Substitutions in a nanobody against a flavin reductase like domain-containing protein

An arginine on a helix of the target, a flavin reductase like domain-containing protein, lay where CDR1 and CDR3 of the starting nanobody met, offering both a charged tip and a long aliphatic stem. All structures and binding effects described here were predicted by computation, not measured.

Target sequence: MSADFSALVDPDLSNAFRQAMRSVASAVYLITARGPEGDVGMTATAACSLSFAPMSVLISVNTSASMPRTLEATGRFVLNVLSQEDEAVASAFGSAAGRDSRFVDGDWYDLDGMPARRSSSSSISCEGGGMMEFGTHRIYAGAVRHVDNRAGLTELLYCNGAFRTLGN

Starting nanobody: QVQLQESGGGLVQAGGSLRLSCAASGSILSLYNVDWDRQAPGKQRELVATITSGGSIKYADSVKGRFTISRDNAKNTVYLQMNSLKPEDTAVYYCNAHEFPLFGGGEEYWGQGTQVTVSS

The two are predicted to dock like this:
């Protein structure tokens, strides 16, 4: 189902919604995949566990990004739970200016044929379990295929316009 | 939707200073991350400076120590103070507001640009 919500824009509501979402402390993820045209990635806070039956995650991505095209072609992605070591890579996948620095350092490895972040606290290989469109976004369910966990790392958070870690 | 207007460009001698302004309307600019980018003729657009909505600041290596980005929330404006200007700083300067990492990628908003020309 698709509805056009763009015709009713209230600046006060829009500013209030931005402020509300800005104030939520959120884990920072890096979604990565390998498609016919090469490796892609995007930094995101719109991801979470979905269910255990099946073991699954949920991600939400803007359709203007290259990620939906790769997911249409392959149906597979990695969810990397970023750590305190990953602020620079989180920034590199979040702006056009960081594009040339993507996938170039030595902290990448191959997980189920896709790039995964070695410095992340976890990397979760997923295959597609369903998709829904809403507005400018696609929501994907990903069934878990493989999980790499790493001890001794603190998860990267985003809150109030800044990257943070627990204990601050 | 935020609308951005750059100003403060012009012709300046090498070693001189300019202050660029990025004034916003239609939304509260302090809720956005704001970048200054520049593009010289025949070159790709490059990041010059960024100020996040949380106040974190980063600069390109080529401008560190010479340029300062700042924000004035009362005027809904972000500035780029450019000191010790060099001919290689000649470019069109753009401001960009974006909401990364929120909203599944978010949207970007660009100004129309302001020309900076540094004569030797």
């Amino acid at each position: 189902m698709s509805a056009d919500f763009s015709a009713l824009v209230d600046p006060d509501l829009s500013n209030a919604f931005r402020q509300a979402m800005r104030s939520v402390a959120s884990a920072v993820y890096l979604i990565t995949a390998r498609g016919p045209e090469g490796d892609v990635g995007m930094t995101a806070t719109a991801a979470c566990s979905l269910s255990f039956a099946p073991m699954s995650v949920l991600i939400s991505v803007n359709t203007s990004a290259s990620m939906p095209r790769t997911l249409e072609a392959t149906g597979r992605f990695v969810l990397n739970v970023l750590s305190q070591e990953d602020e620079a890579v989180a920034s590199a996948f979040g702006s056009a200016a960081g594009r040339d620095s993507r996938f170039v350092d030595g902290d990448w490895y191959d997980l189920d044929g896709m790039p995964a972040r070695r410095s992340s606290s976890s990397s979760i290989s997923c295959e597609g379990g369903g998709m829904m469109e809403f507005g400018t976004h696609r929501i994907y369910a990903g069934a878990v295929r493989h999980v790499d966990n790493r001890a001794g790392l603190t998860e990267l958070l985003y809150c109030n316009g800044a990257f943070r870690t627990l204990g601050n | 939707q935020v609308q951005l207007q750059e100003s403060g460009g012009g012709l300046v001698q090498a070693g001189g200073s300019l202050r660029l302004s990025c004034a916003a309307s239609g939304s509260i600019l302090s809720l956005y991350n704001v970048d200054w980018d520049r593009q010289a003729p025949g070159k790709q657009r490059e990041l010059v400076a960024t100020i996040t909505s949380g106040g974190s600041i980063k600069y390109a290596d080529s401008v560190k120590g010479r340029f300062t980005i700042s924000r004035d929330n009362a005027k809904n404006t972000v500035y780029l103070q450019m000191n010790s200007l060099k001919p290689e700083d000649t470019a069109v300067y753009y401001c960009n507001a974006h909401e990364f990492p929120l909203f599944g990628g978010g949207e970007e908003y660009w100004g129309q640009g302001t020309q900076v020309t540094v004569s030797s």

Residues were numbered sequentially along each chain, not by an antibody scheme. The arginine, target R18, shared its helix with N15, Q19 and R22. CDR2 reached target R22 and G161, while CDR3 spread from the helix to target N62, G94 and Y158. Each mutant was made from the best nanobody so far, termed the template, and compared with it.

S30N and P101I together were predicted to stabilize the complex greatly. In CDR3, P101 had rested on target T45 and Y158, whereas I101 lay against T43, G94, Y158 and F163, an aromatic-lined patch suited to a branched hydrocarbon. Binder H98 also gained contact with target S95 and A96, although binder E99 lost its salt bridge to target R18. In CDR1, N30 only grazed target R22, where serine had had no steady partner. I101 therefore seemed the likelier contributor, but was not tested alone. This mutant became the template.

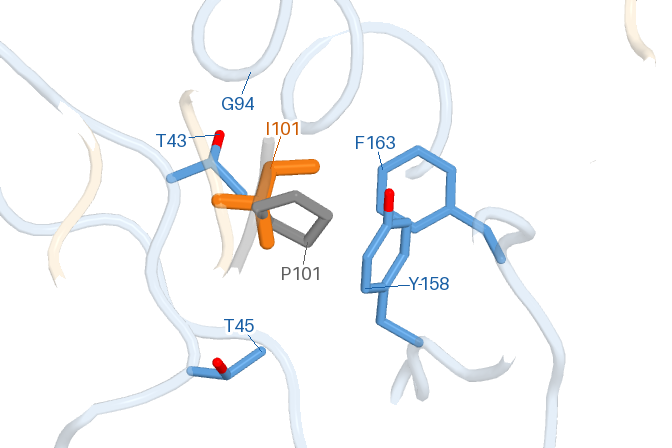
P101I beside target T43, T45, G94, Y158 and F163, with the old side chain gray, the new one orange and target residues blue. Only one of the repeated predictions is pictured each time, with dashes for its possible hydrogen bonds; the text counts only contacts that most of the models share.

With T52R in CDR2, predicted affinity fell. Threonine had brushed target G161, and arginine extended to S91, G94 and Y158 without settling on any. Neighbouring binder S53 lost its backbone hydrogen bond to target R22, suggesting that the long side chain disturbed the loop for little return.

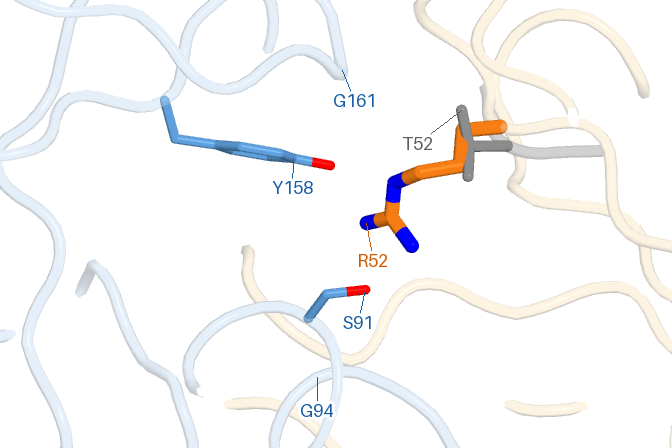
T52R near target S91, G94, Y158 and G161.

Combining L31F in CDR1 with F103L in CDR3 left predicted affinity essentially unchanged. F31 met target R18 and R22, as leucine had. L103 kept target F17 and M21 and the backbone hydrogen bond to H137, but lost the ring's contact with R18. Either both substitutions were neutral or their effects cancelled, and the template was retained.

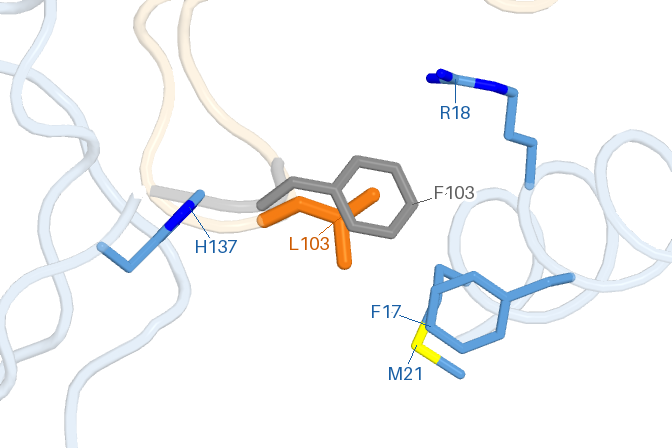
F103L with target F17, R18, M21 and H137.

The CDR3 pair L102Q and G104A was predicted to destabilize the complex severely. L102 had leaned on target R22 and Y158; glutamine instead hydrogen-bonded to target M21 and T45. A104 kept the backbone bond to target N62 and added one to H137, but binder H98 lost its hold on target S95 and A96. The new polar bonds apparently did not repay the lost packing, though neither substitution was isolated.

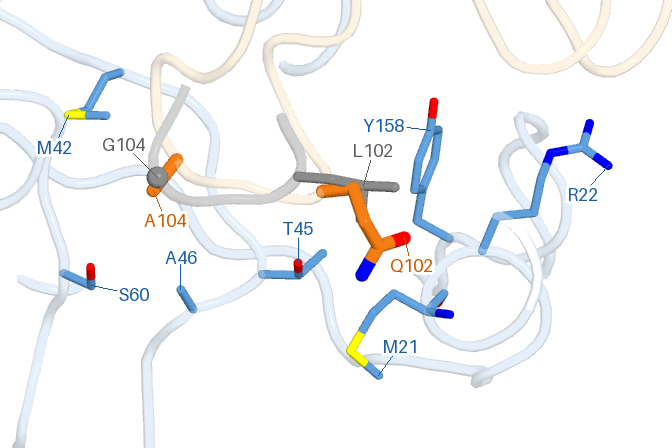
L102Q and G104A among target M21, R22, T45, S60 and Y158.

L31F alone raised predicted affinity and was carried into the template. The leucine had covered target R18 and R22, and the ring now reached N15 and Q19 too. Broader coverage of the helix plausibly outweighed the loss of a hydrogen bond from binder S27 to target N15. The result also implied that F103L had earlier offset this gain.

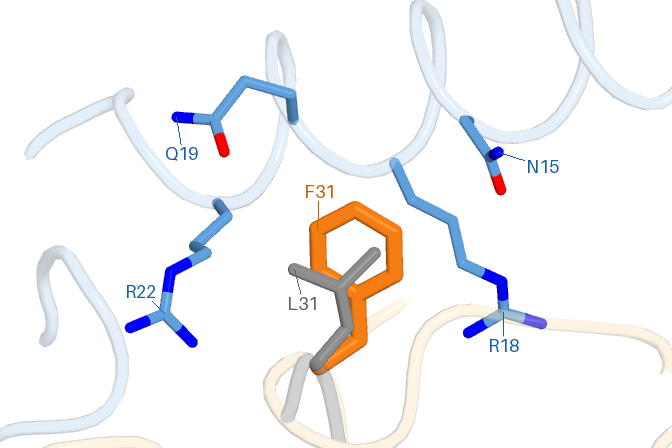
L31F against target N15, R18, Q19 and R22.

Predicted affinity fell sharply with F100Y in CDR3. Phenylalanine had lain along target G94, S95, A96 and R99. Tyrosine no longer touched R99, and binder H98 lost its packing and hydrogen bond with target A96. The added hydroxyl, which found no bonding partner on the target, may have displaced the ring and its neighbours.

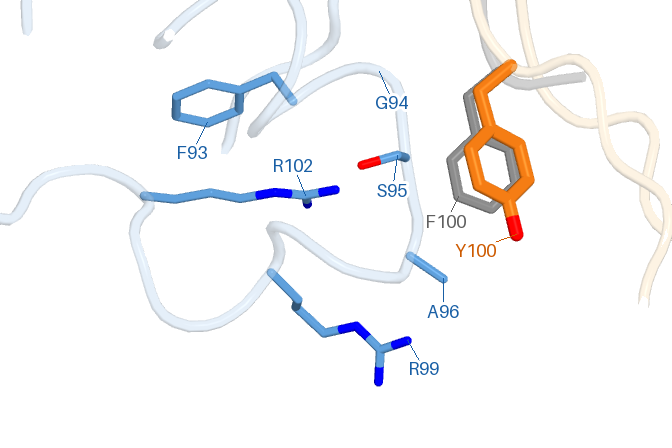
F100Y beside target G94, S95, A96 and R99.

F103Y was predicted to destabilize the complex strongly. The ring stayed on target F17 and M21 but left R18, while binder I28 and H98 lost contact with target N15 and A96, respectively. A hydroxyl is costly to bury in nonpolar surroundings, which may explain why new hydrogen bonds elsewhere in CDR3 did not compensate.

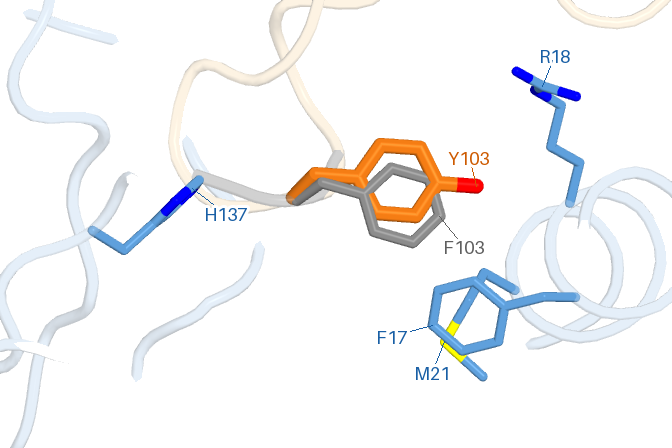
F103Y with target F17, R18, M21 and H137.

A mutant carrying G54I in CDR2 and G104A in CDR3 showed a large fall in predicted affinity. I54 exchanged glycine's backbone hydrogen bond with target G161 for packing against G161 and A162, and the backbone of binder S53 released target R22. A104 again bonded to target N62 and H137. Glycine permits backbone shapes that strain other residues, so either loop could have suffered.

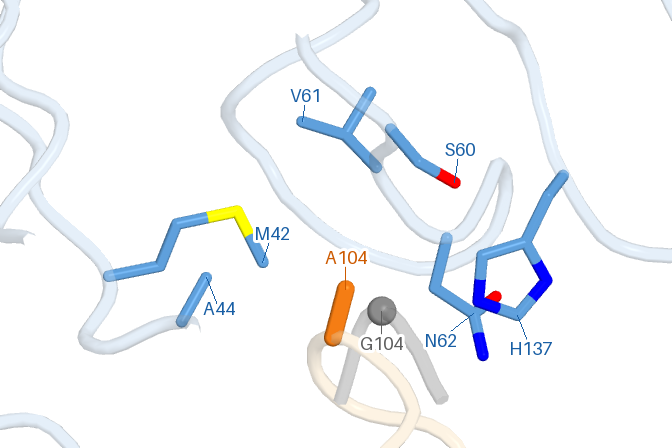
G104A near target M42, A44, S60, N62 and H137.

I101R with E107D, both in CDR3, was predicted to destabilize the complex greatly. Arginine abandoned the isoleucine's patch at target T43, G94, Y158 and F163 and merely skimmed M21 and T45. The shorter aspartate lost the glutamate's salt bridge to target R18, and the nanobody shifted on the target. A charge probably suited the patch poorly, but the two effects could not be separated.

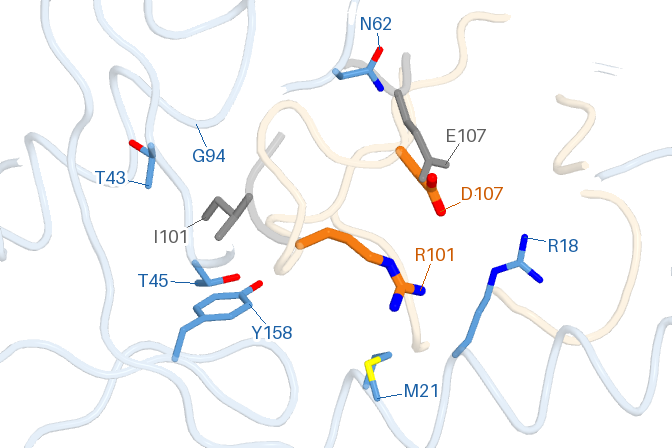
I101R and E107D with target R18, M21, T43, T45, G94 and Y158.

When N96L and H98V were introduced at the base of CDR3, predicted affinity fell. Binder N96 had made only glancing contact with target A96, whereas H98 had packed against target S95 and A96 and hydrogen-bonded to the latter's backbone. Neither replacement kept a steady contact. Loss of the histidine was the likelier cause, since a valine side chain cannot donate that bond.

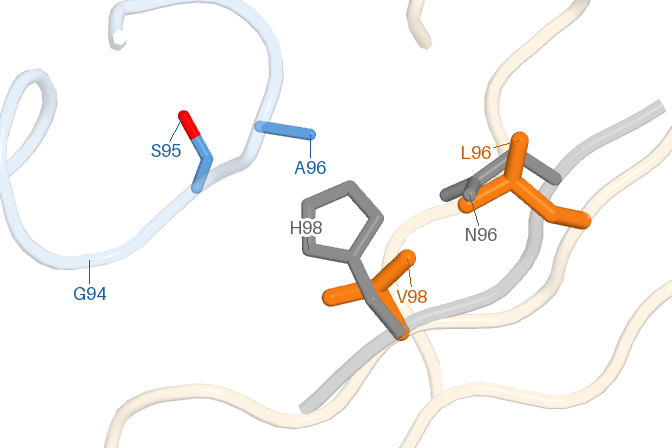
N96L and H98V beside target G94, S95 and A96.

E108L, late in CDR3, made no appreciable difference to predicted affinity and was not adopted. The glutamate's salt bridge to target R99 disappeared, as did the contact of binder F100 with that arginine, and leucine found no partner. Interactions with target R99 thus appeared to be worth little, perhaps because water competed for its charge.

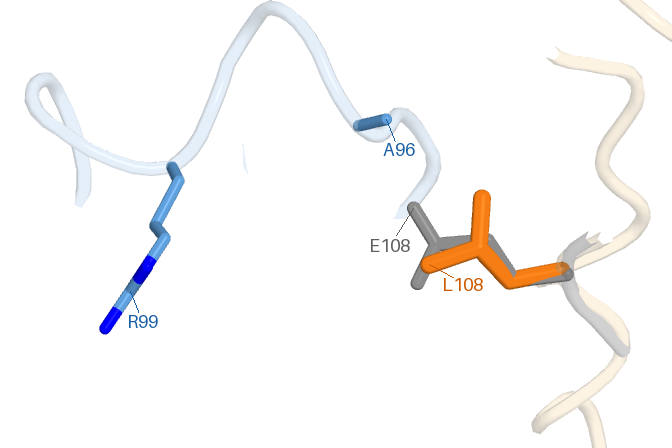
E108L near target A96 and R99.

L102F lowered predicted affinity steeply. Leucine had fitted against target T45 and Y158; phenylalanine kept Y158 but traded T45 for R22. The rigid ring may have matched this space less well than a branched chain, although such modest contact changes did not explain the size of the fall.

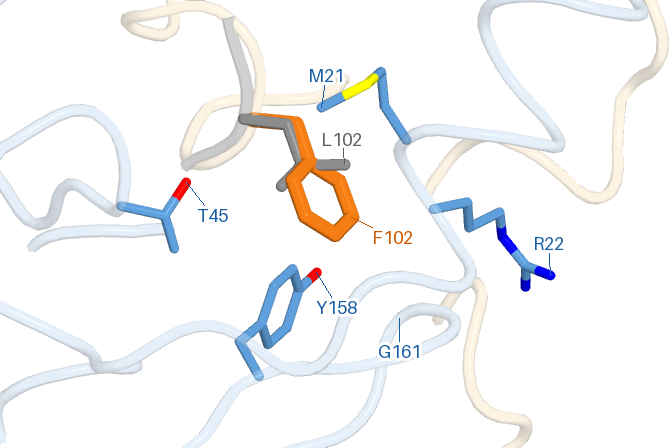
L102F among target M21, R22, T45, Y158 and G161.

For F100I, the prediction was a greatly destabilized complex. Isoleucine retained target G94 and S95 but fell short of A96 and R99. Binder I101 lost target G94, and binder H98 lost target A96, as it had with tyrosine. Both replacements suggested that an unsubstituted ring here helped to seat the adjoining loop residues.

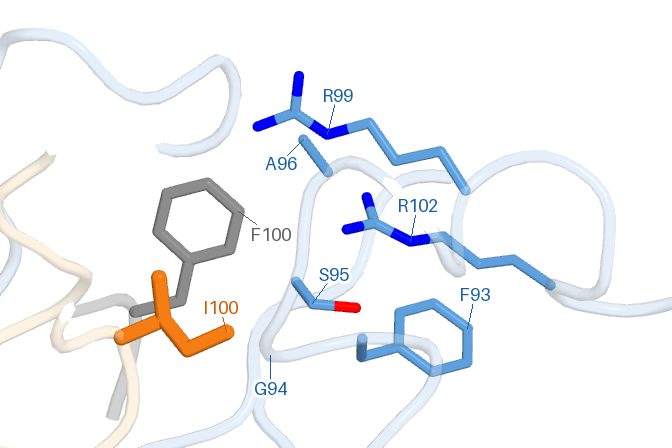
F100I beside target G94, S95, A96 and R99.

The CDR1 substitutions I28T and F31I were predicted to destabilize the complex. T28 scarcely reached target N15, on which isoleucine had rested, and I31 held R18 and R22 but not N15 or Q19. Binder G54 also lost its bond to target G161. The reduced footprint of I31 resembled that of leucine in the earlier template, consistent with a preference for a broad ring, though T28 may have shared the cost.

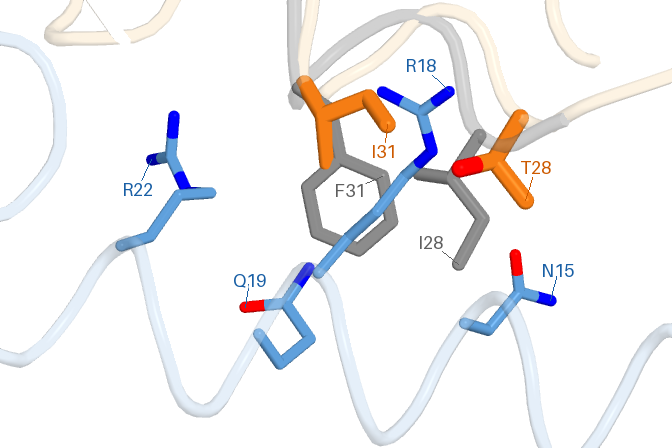
I28T and F31I against target N15, R18, Q19 and R22.

With I101P and G104N, predicted affinity fell a long way. Proline returned to target T45 and Y158, giving up T43, G94 and F163. Asparagine hydrogen-bonded to the backbone of target T45, A46 and S60, but glycine's bond to N62 was gone, as was the grip of binder H98 on target A96. The added contacts seemingly could not make up for an altered loop, and either substitution may have been responsible.

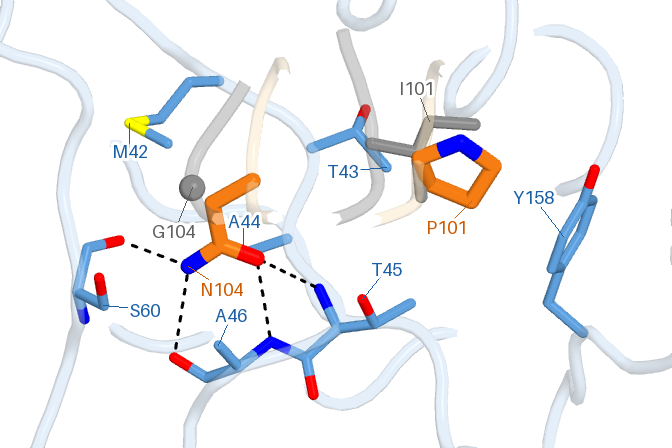
I101P and G104N among target T43, T45, A46, S60 and Y158.

The best design overall carried S30N, L31F and P101I. Its predicted affinity was far above that of the starting nanobody, and its interface was modelled with confidence.

Final nanobody: QVQLQESGGGLVQAGGSLRLSCAASGSILNFYNVDWDRQAPGKQRELVATITSGGSIKYADSVKGRFTISRDNAKNTVYLQMNSLKPEDTAVYYCNAHEFILFGGGEEYWGQGTQVTVSS

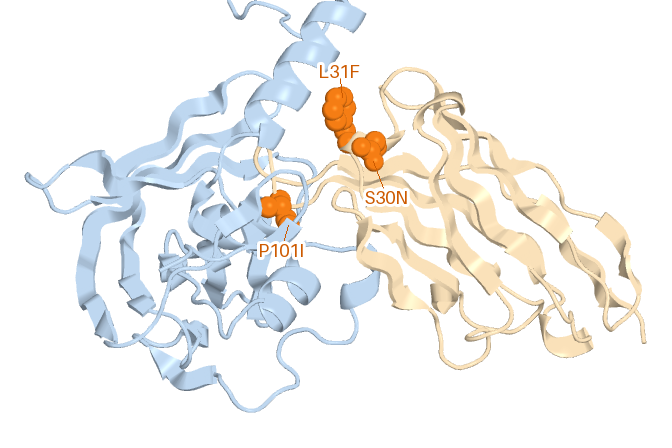
The final complex, with the target pale blue, the binder pale orange and the side chains from S30N, L31F and P101I as orange spheres.

The predictions favored a binder with a closely fitted hydrophobic CDR3: phenylalanine at 100 along target G94 to A96, isoleucine at 101 against target Y158 and F163, leucine at 102 on target T45 and Y158, and phenylalanine at 103 on target F17, R18 and M21. In CDR1 they favored an aromatic ring at 31 across the target helix. Evidence from paired substitutions only also supported keeping binder I28, the hydrogen-bonding H98, the salt-bridging E107, and the backbone-bonded G54 and G104, while binder E108 appeared dispensable. The predictions disfavored hydroxyls on the rings at 100 and 103, isoleucine at 100, a ring at 102 and arginine at 52, and probably also polar or charged side chains at 101 and 102. Extra hydrogen bonds did not rescue mutants that lost the hydrophobic fit.